User: One face of this target has an exposed tryptophan with greasy neighbours, and a small two-helix binder is modelled sitting against it. What am I looking at?

Model: The target is a squalene cyclase N-terminal domain-containing protein from lamiids, a large group of flowering plants. The binder is a 63-residue minibinder.

Target sequence: MDDGRITISAYDTAWIALIEDVNGSDNPQFPSSLQWIIDNQLPDGSWGEAHFCPYDRLLNTLACVIALKSWTTHEDKIAEGIAIIKTLLDMCKLENVESMICGFEVIFPALLERARNLGIEIPSDTPFVKEICAARDLKFERCSNRSKISLVCASREKL

Starting binder sequence: MESSEEEFKRLLKEARKQMEKRIDKFLEANGSKDEKVKEKAEELIGAFEAMALSALERWKRSR

Co-folded model of the target and the binder:
């Protein structure tokens, strides 16, 4: 078997694709990263690894949509990505928070804000988005000194 | 409330640091030592931080 030393995530690729050409050509500094995004959209419209995890798929897909929109290219792929993001938001549930990456509570809202500024319409009204915000409020009241209590813990009073 | 905001800002600092590391690794692996490329990457990370702070302010207003 070989190393998985190669493939950076679609999320990381999107960040690289967003780096602008230093010569001011209105093109990416790393066009192969943008081309990878163009070429590797999954059949369902998302981006991500073969092993399905809704949180990871959500972040990878949102980041790739933002990258394509930022470069004003491939609107059909953007539309497919937006559609699957709505489905992925319904699949992200509190029972699965342990598969959520560290910092998701910051990264995801930041990406949503960027998408809003780009004119990408993503529902912020979903149960999952509301739960991320509500979990922060609940943690503040009961566990103000401990940030690591999971969303699952927040839904069940401990002390 | 201040403790949730403090936690958000602490997590943001960590997320920014990890993103800087991942981008630096990519630039090194691709032989891009150009300081201007590094500056563009830093601008991008700063814009992400601004978006995170904007999201925090939106949450505070929606209470």
């Amino acid at each position: 078997m070989d190393d998985g030393r190669i493939t950076i995530s679609a999320y990381d690729t999107a960040w690289i694709a967003l780096i602008e050409d230093v010569n001011g050509s209105d093109n990416p500094q790393f066009p192969s990263s943008l081309q990878w995004i163009i070429d590797n959209q999954l059949p369902d419209g998302s981006w991500g690894e073969a092993h399905f995890c809704p949180y990871d798929r959500l972040l990878n897909t949102l980041a790739c949509v933002i990258a394509l929109k930022s470069w004003t290219t491939h609107e059909d792929k953007i539309a497919e990505g937006i559609a699957i993001i709505k489905t992925l938001l319904d699949m992200c549930k509190l029972e699965n928070v342990e598969s959520m990456i560290c910092g998701f509570e910051v990264i995801f809202p930041a990406l949503l804000e960027r998408a809003r500024n780009l004119g990408i319409e993503i529902p912020s009204d979903t149960p999952f988005v509301k739960e991320i915000c509500a979990a922060r409020d609940l943690k503040f009241e009961r566990c103000s000194n401990r940030s690591k209590i999971s969303l699952v813990c927040a839904s069940r009073e401990k002390l | 409330m201040e403790s949730s905001e403090e936690e958000f800002k602490r997590l943001l600092k960590e997320a920014r640091k990890q993103m800087e590391k991942r981008i630096d690794k990519f630039l090194e692996a691709n032989g891009s030592k150009d300081e201007k490329v590094k500056e563009k990457a830093e601008e991008l990370i700063g814009a992400f931080e601004a978006m995170a702070l904007s999201a925090l302010e939106r949450w505070k207003r929606s209470r």

The tryptophan is target W15. In the starting model, L44 and F48 on the binder's helix 2 and M19 on its helix 1 pack on it. Nearby, the target offers greasy I16, L18, F30, V106 and I107, plus charged D12, E20, E113 and R114. The structures and the direction of every binding change are computed; no measurement has confirmed them.

User: Starting from that design, what's the binding outcome of L44A with R58H?

Model: A large reduction, by prediction. Both positions are on helix 2. L44 packs on target W15 and L18, while R58 forms a salt bridge with target E113 despite sitting near the like-charged R116. The model finds no settled placement for the variant, so its new contacts can't be read. Alanine probably covers too little of the greasy W15 and L18 surface, though R58H may share the blame. The starting design stays the current lead.

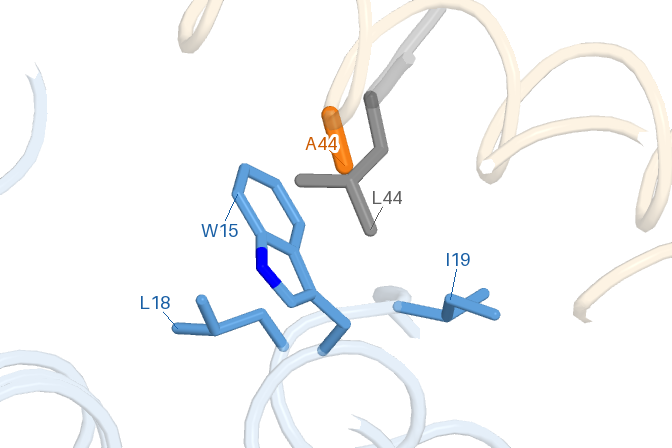
Close-up of L44A near target W15, L18 and I19, with the old side chain gray, the new one orange and the target's residues blue. Throughout, dashed lines are the polar contacts of just the one model drawn; the text goes by what most predictions agree on, which may be fewer bonds.

User: Could F8M, I23A and K40R together give the binder a tighter hold on the target?

Model: No, a much looser hold is predicted. On helix 1, F8 packs on target V106 and R136, and I23 on I16. On helix 2, K40 pairs with target E20 and packs on V22. K40R keeps the positive charge, but I23A removes greasy bulk facing I16, which may be part of the cost. The variant's position is too uncertain to say more, and the lead is unchanged.

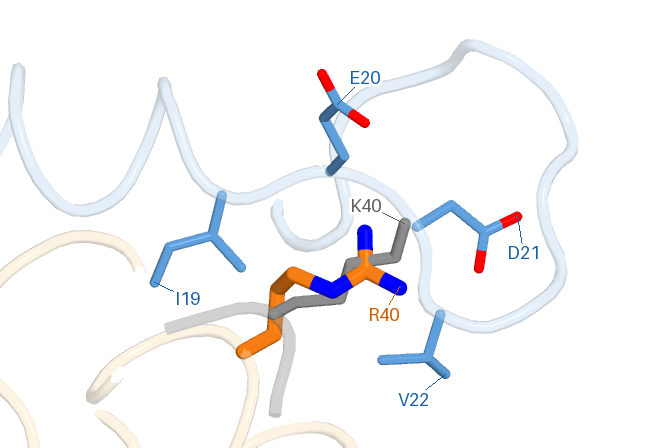
Close-up of K40R with target I19, E20, D21 and V22.

User: Predict the direction in which A41W, A52K and R58H shift affinity for the target.

Model: Sharply downward; affinity likely drops. All three are on helix 2. A41 only grazes target I19, A52 only grazes V106 and A110, and R58 holds the E113 salt bridge. No reliable pose emerges for the variant. One plausible reason is size: W41 and K52 put long or bulky side chains where small alanines sat close to the target. The edits aren't separated, and none is kept.

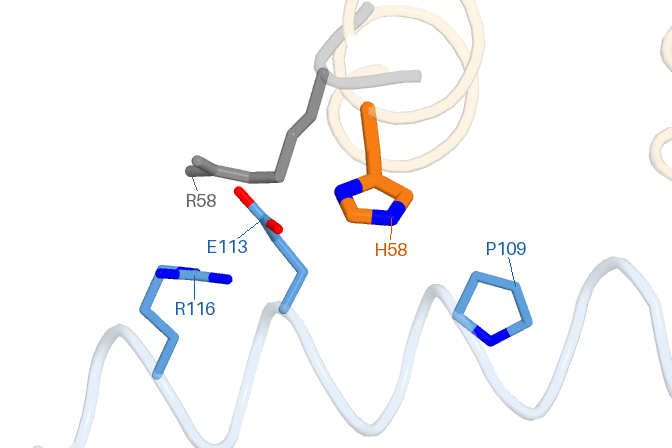
Close-up of R58H, laid onto the earlier design's pose, with target P109, E113 and R116.

User: What's the binding outcome of the gentler-looking set R22K, A41I and L44I?

Model: Again a large predicted reduction. R22, on helix 1, makes a salt bridge with target D12, and lysine could keep that charge. On helix 2, A41I adds greasy bulk near target I19, and L44I stays greasy beside W15 and L18. The old contacts don't explain so big a drop, and the variant's own placement is unclear. The lead stands.

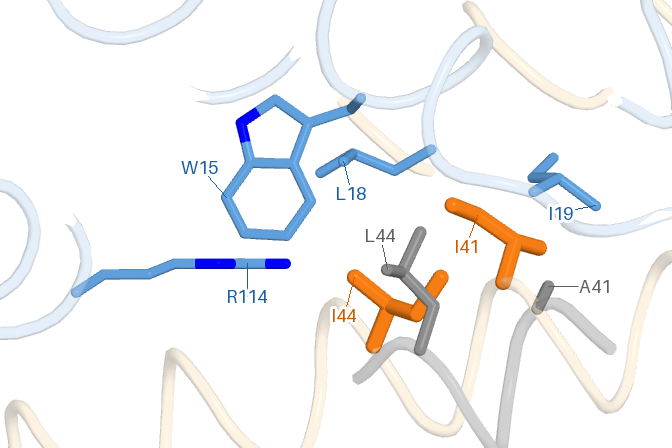
Close-up of L44I and A41I with target W15, L18, I19 and R114.

User: Could E2D, E7L and F8A, all on helix 1, tighten the hold?

Model: No, the predicted hold is much looser. E2 has no steady target contact before or after. L7 gains packing on target F140, but A8 now only brushes V106 and R136. Elsewhere, S54 loses its hydrogen bond to and packing on target E113, and M51 loses A110. A41, I45 and F48 gain packing on target I19, W15 and L111, respectively. The missing aromatic bulk at 8 is a likely contributor, but not an isolated one. The lead remains the starting design.

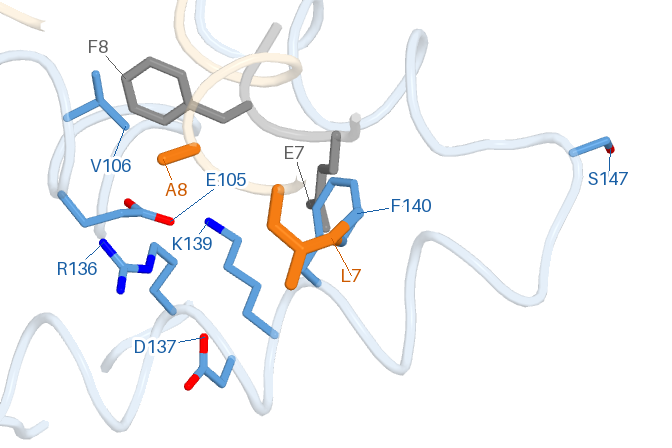
Close-up of E7L and F8A with target E105, V106, R136, D137, K139, F140 and S147.

User: In which direction do L27K and L44Y shift affinity?

Model: Strongly downward, according to the prediction. L27, near the end of helix 1, packs on target F30; L44, on helix 2, packs on target W15 and L18. The variant has no trustworthy pose. L27K swaps a greasy side chain for a charged one beside F30, which may be unfavourable, while L44Y brings a larger, more polar ring. Their shares can't be split, and neither is carried forward.

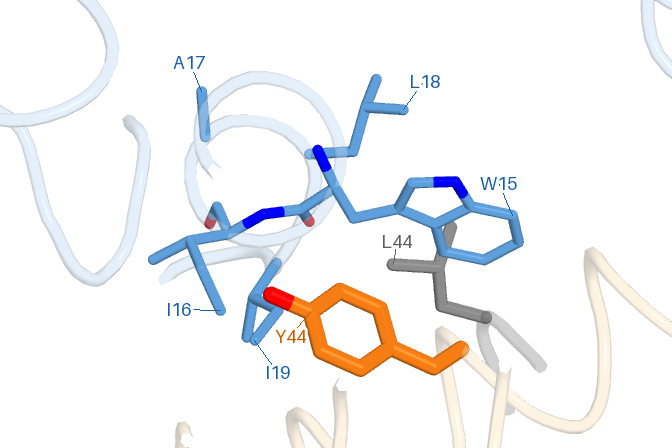
Close-up of L44Y, laid onto the earlier design's pose, with target W15, I16, A17, L18 and I19.

User: What's the binding outcome of K36R plus A52E?

Model: A large reduction is predicted. At the start of helix 2, R36 still packs on target V22, just as K36 did. Further along, E52 lightly touches target V106, I107 and A110. The binder shifts: L12 loses V106, F48 loses I107 and S54 loses its hydrogen bond to E113, while F8 gains F140 and A41 gains I19. A charged glutamate beside that nonpolar patch is a plausible problem. The current lead doesn't change.

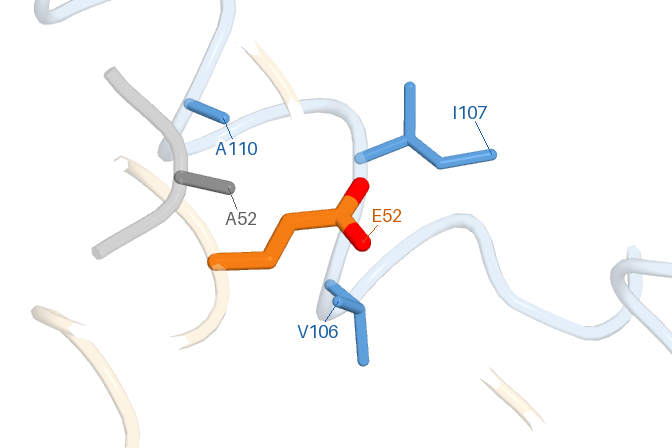
Close-up of A52E with target V106, I107 and A110.

User: Could F26K with D34Q give a tighter hold?

Model: No, the modelled hold is far looser. F26, on helix 1, packs on target I16 and F30; K26 keeps only I16. D34, in the loop between the helices, has no steady target contact either way. The binder also shifts, with S32 gaining packing on target F30 and S54 losing its packing on E113. Replacing an aromatic ring with a charged chain likely suits this greasy spot poorly. The design is dropped.

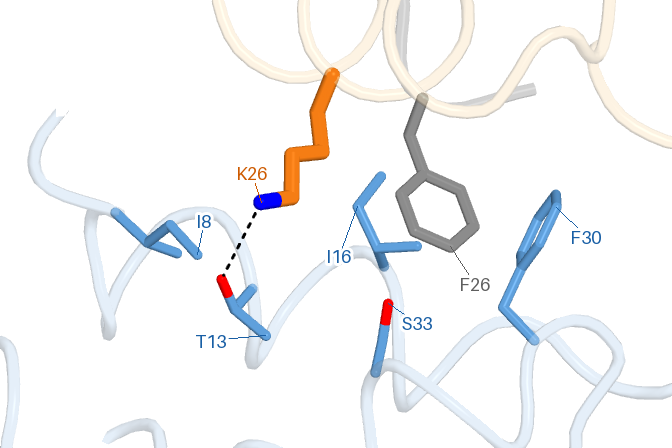
Close-up of F26K with target I8, T13, I16, F30 and S33.

User: Predict the direction for S3V and F48Y.

Model: Steeply downward; affinity likely drops. S3, near the start of helix 1, has no steady target contact. F48, in mid-helix 2, packs on target W15, I107 and A110. The variant's pose is unresolved, but tyrosine's added hydroxyl may be unwelcome among such greasy neighbours. S3V can't be ruled out as a contributor. The lead stays put.

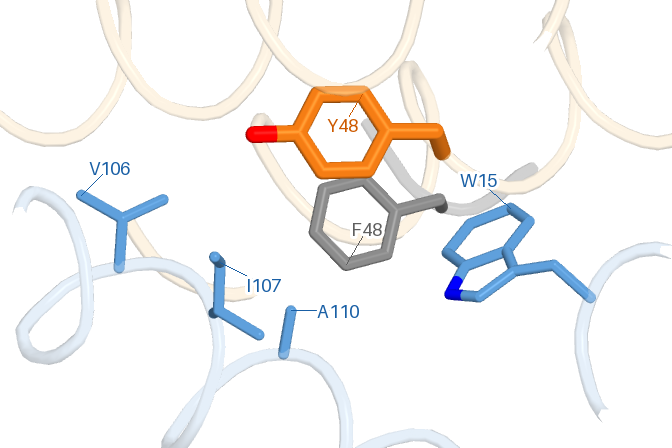
Close-up of F48Y, laid onto the earlier design's pose, with target W15, V106, I107 and A110.

User: What about the same position with another ring: what's the outcome of F48H with I45G?

Model: Another large predicted reduction. I45 only grazes target W15, whereas F48 packs on W15, I107 and A110. The model can't place this variant reliably either. Histidine is more polar than phenylalanine, so it probably suits that greasy surface less well, though I45G changes the same helix and may contribute. Neither edit is kept.

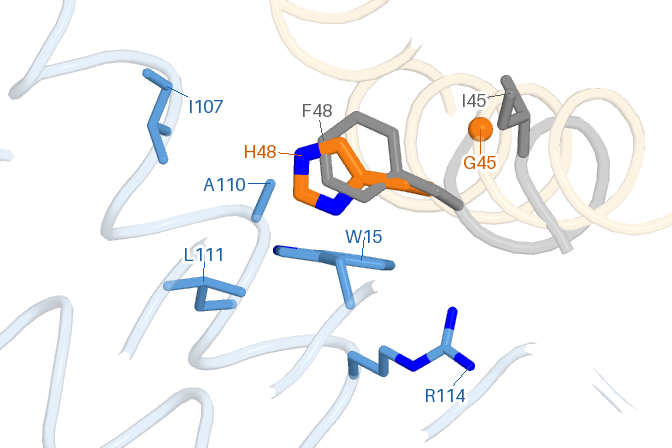
Close-up of F48H and I45G with target W15, I107, A110, L111 and R114.

User: Could I23L, K36R and A55N tighten the hold?

Model: No, a much looser hold is expected. On helix 1, I23 packs on target I16, but L23 merely grazes I19. On helix 2, R36 keeps V22 and gains a hydrogen bond to target N23, while A55's packing on P109 becomes light touches on P109, A110, E113 and R136. With the shift, K40 loses V22 and S54 loses both its contacts with E113; A41, I45 and F48 gain I19, W15 and L111. Weaker greasy packing at 23 and 55 may outweigh the gains. The lead is still the starting design.

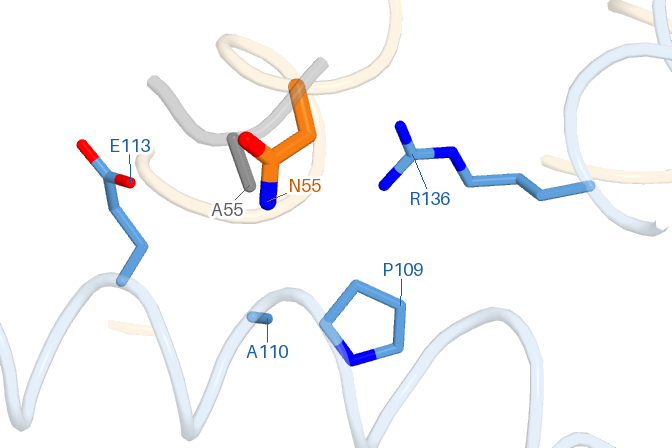
Close-up of A55N with target P109, A110, E113 and R136.

User: In which direction do F8Y and A15V, both on helix 1, shift affinity?

Model: Upward; affinity is predicted to rise plainly. Y8 keeps the packing on target V106, though R136 is no longer a firm contact. A15 only grazed target I107; V15 packs on it. L11 also gains G103 and L44 gains I19, while M19 loses Y11. Valine's extra greasy bulk against I107 is a reasonable explanation, but F8Y came with it. Both edits are carried forward, making this the current lead.

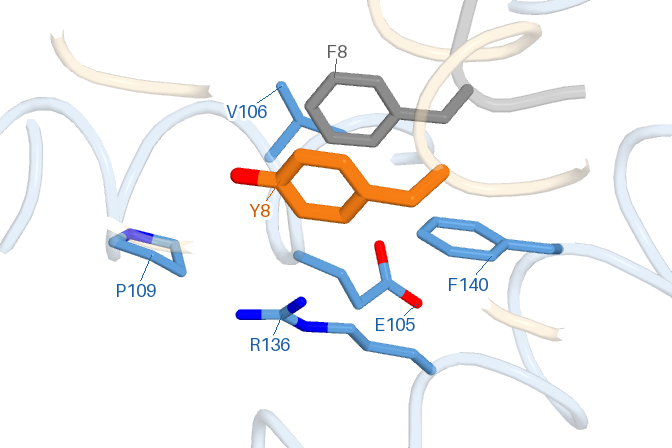
Close-up of F8Y with target E105, V106, P109, R136 and F140.

User: On that lead, what's the binding outcome of V15N and F26Y?

Model: A plain reduction, by prediction. N15 still packs on target I107. Y26 keeps I16 and F30, adds I8 and gains a hydrogen bond to target S33. The binder shifts, though: L11 loses G103 and S54 loses both contacts with E113, against a new E7 salt bridge with K139 and new packing of A41 on I19 and F48 on L111. Polar asparagine is probably a poorer partner for I107 than valine. The lead keeps V15 and F26.

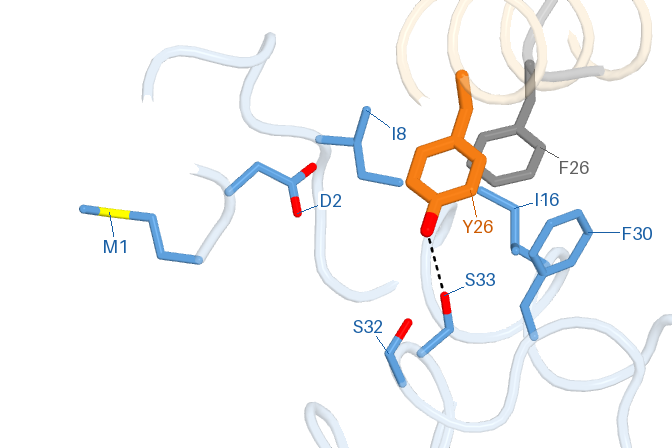
Close-up of F26Y with target M1, D2, I8, I16, F30, S32 and S33.

User: Could Y8F, V15A and F26Y give a tighter hold?

Model: No, the predicted hold is much looser. F8 packs on target V106 and R136, A15 still packs on I107, and Y26 again gains I8 and the S33 hydrogen bond. L11 loses V106 as the binder shifts. This is the starting design plus F26Y, and it falls further below the lead than the starting design did, so F26Y itself probably costs something. Its own contacts don't show why. The lead is unchanged.

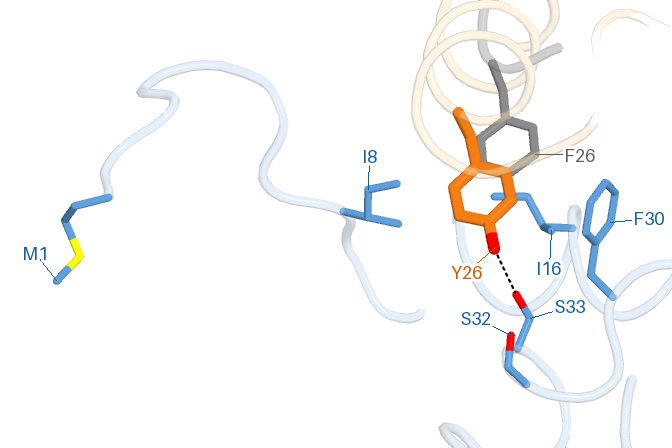
Close-up of F26Y, here alongside Y8F and V15A, with target M1, I8, I16, F30, S32 and S33.

User: Predict the direction for L12Y and Q18M on helix 1.

Model: Strongly downward; affinity likely drops. Y12 still packs on target V106, as L12 did. Q18 had no steady contact, and M18 just grazes R156. A41 gains I19 and F48 gains L111, but L11 loses G103. Tyrosine's larger, more polar side chain may disturb a place that suits leucine, though the contacts account for only part of the drop. The edits are set aside.

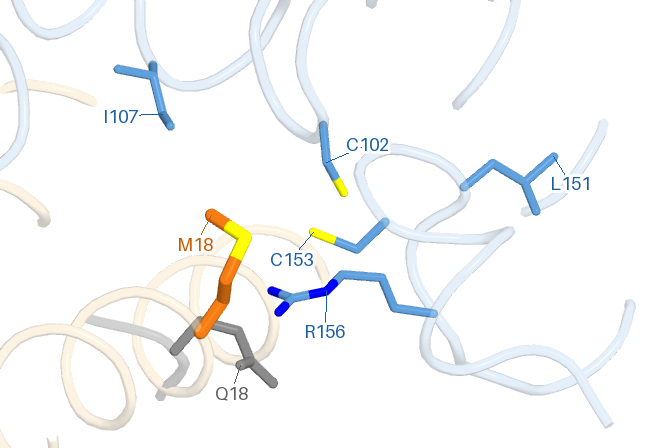
Close-up of Q18M with target C102, I107, L151, C153 and R156.

User: What's the outcome if two arginines become aromatic, R22F and R58F?

Model: No meaningful shift is predicted. On helix 1, F22 gives up the salt bridge with target D12 but packs on I8, D12 and I16. On helix 2, F58 has no steady contact, so the E113 salt bridge goes, along with the closeness to R116. W59 gains packing on A134. New greasy packing at 22 may offset the lost charge pairs. With no clear gain, the lead keeps both arginines.

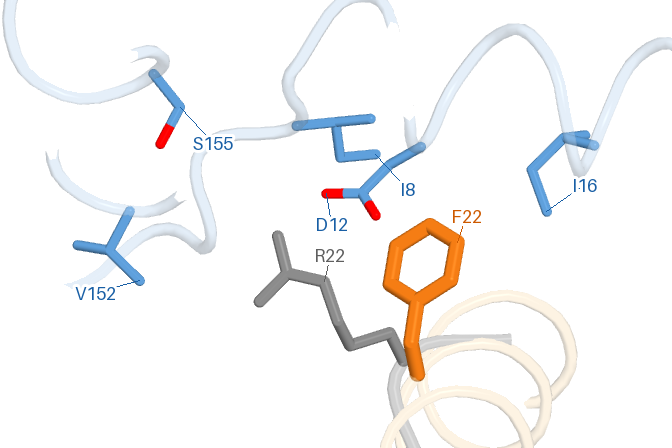
Close-up of R22F with target I8, D12, I16, V152 and S155.

User: Could S4E, A41V and M51D tighten the hold?

Model: Yes, a plainly tighter hold is predicted. On helix 1, E4 packs on target D137, despite the like charges. On helix 2, V41 packs on I19, which A41 only grazed. D51 gives up packing on E113 but keeps A110 and R114 and adds a salt bridge with R114. K40 gains packing on E20, W59 gains A134, and the binder's E43 now sits near the like-charged target E20. The new charge pair with R114 is a plausible source of the gain, though not isolated. All three edits join the current lead.

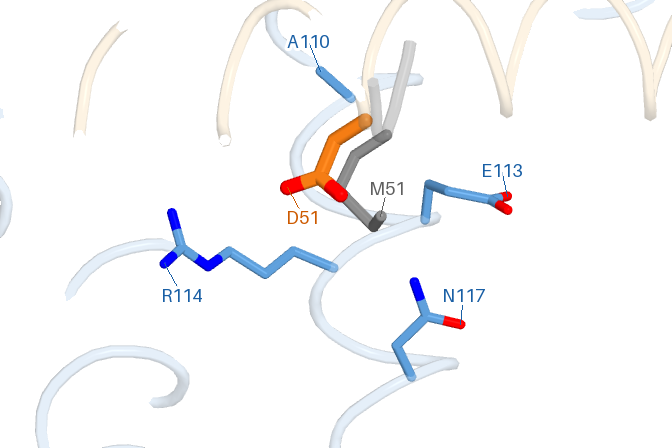
Close-up of M51D with target A110, E113, R114 and N117.

User: In which direction do E7L and L56F shift affinity from there?

Model: Neither direction; predicted affinity is about unchanged. E7, on helix 1, only grazed target F140, and L56, on helix 2, only grazed R136. Neither replacement has a steady contact. R10 gains packing on F140, and R22 adds packing on D12. Since both positions touched the target so lightly, there was probably little to lose. The lead stays as it was.

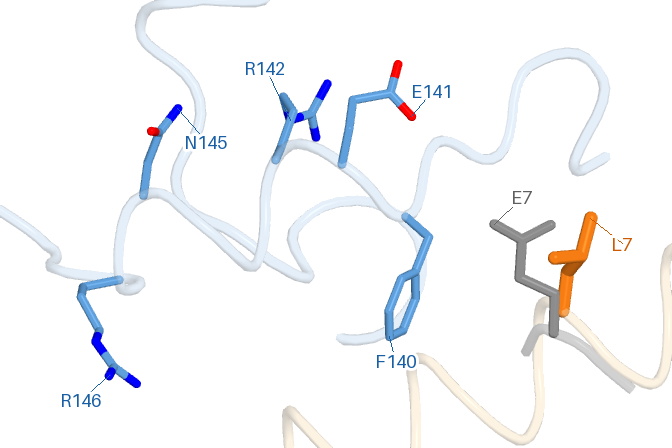
Close-up of E7L with target F140, E141, R142, N145 and R146.

User: What's the binding outcome of M19R, R22A and F48Y?

Model: A large predicted reduction. On helix 1, R19 packs on target Y11 and W15 and takes up a salt bridge with D12, while A22 only grazes D12. On helix 2, Y48 keeps W15 but loses I107 and A110. The binder shifts, and Y8 loses R136, L11 loses G103 and K40 loses its packing on E20. The more polar ring at 48 probably fits the greasy patch less well, but the three edits aren't separated. The lead is not replaced.

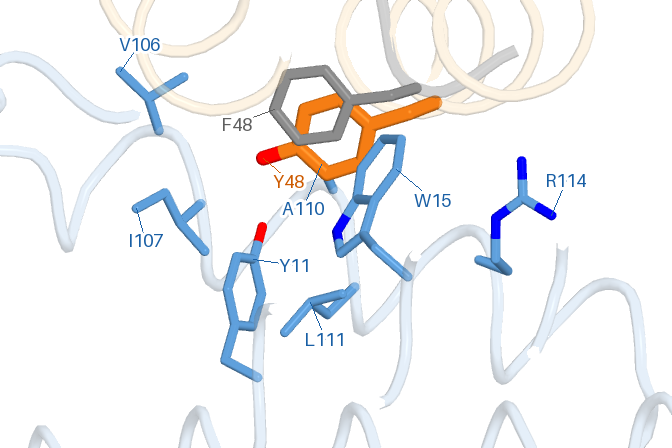
Close-up of F48Y with target Y11, W15, V106, I107, A110, L111 and R114.

User: So which design comes out on top?

Model: The one carrying S4E, F8Y, A15V, A41V and M51D. It is predicted to bind far better than the starting design.

Final binder sequence: MESEEEEYKRLLKEVRKQMEKRIDKFLEANGSKDEKVKEKVEELIGAFEADALSALERWKRSR

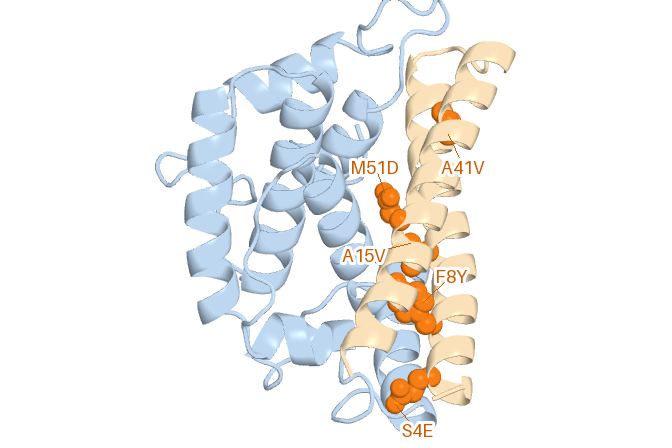
The whole final complex, with the target pale blue, the binder pale orange and the side chains that differ from the start as orange spheres.

User: What does this target want from a binder?

Model: The predictions favor a greasy core across both helices. Keep F48 against target W15, I107 and A110: tyrosine and histidine there appear only in designs that fall sharply. Keep L44 against W15 and L18, since alanine, isoleucine and tyrosine all appear in losing sets. On helix 1, I23, F26 and L27 cover target I16 and F30. Lysine at 26 or 27 is best avoided, and F26Y looks costly despite its extra contacts. L12 also looks best left as leucine.

Modest greasy additions suit the edges. V15 facing I107 and V41 facing I19 both belong to the best design, while isoleucine or tryptophan at 41 came only in losing combinations. At 8, an aromatic side chain on V106 is favored over alanine or methionine, with tyrosine in the best design. A52 should probably stay small and uncharged, as lysine and glutamate both sit in losing designs.

Charge belongs where the target offers its opposite: D51 with R114, K40 with E20, R22 with D12 and R58 with E113. The last two seem less essential, because replacing both with phenylalanine changed little. Positions 7 and 56 look tolerant.

Most edits came in groups, so these are leanings from predictions, best tested one change at a time.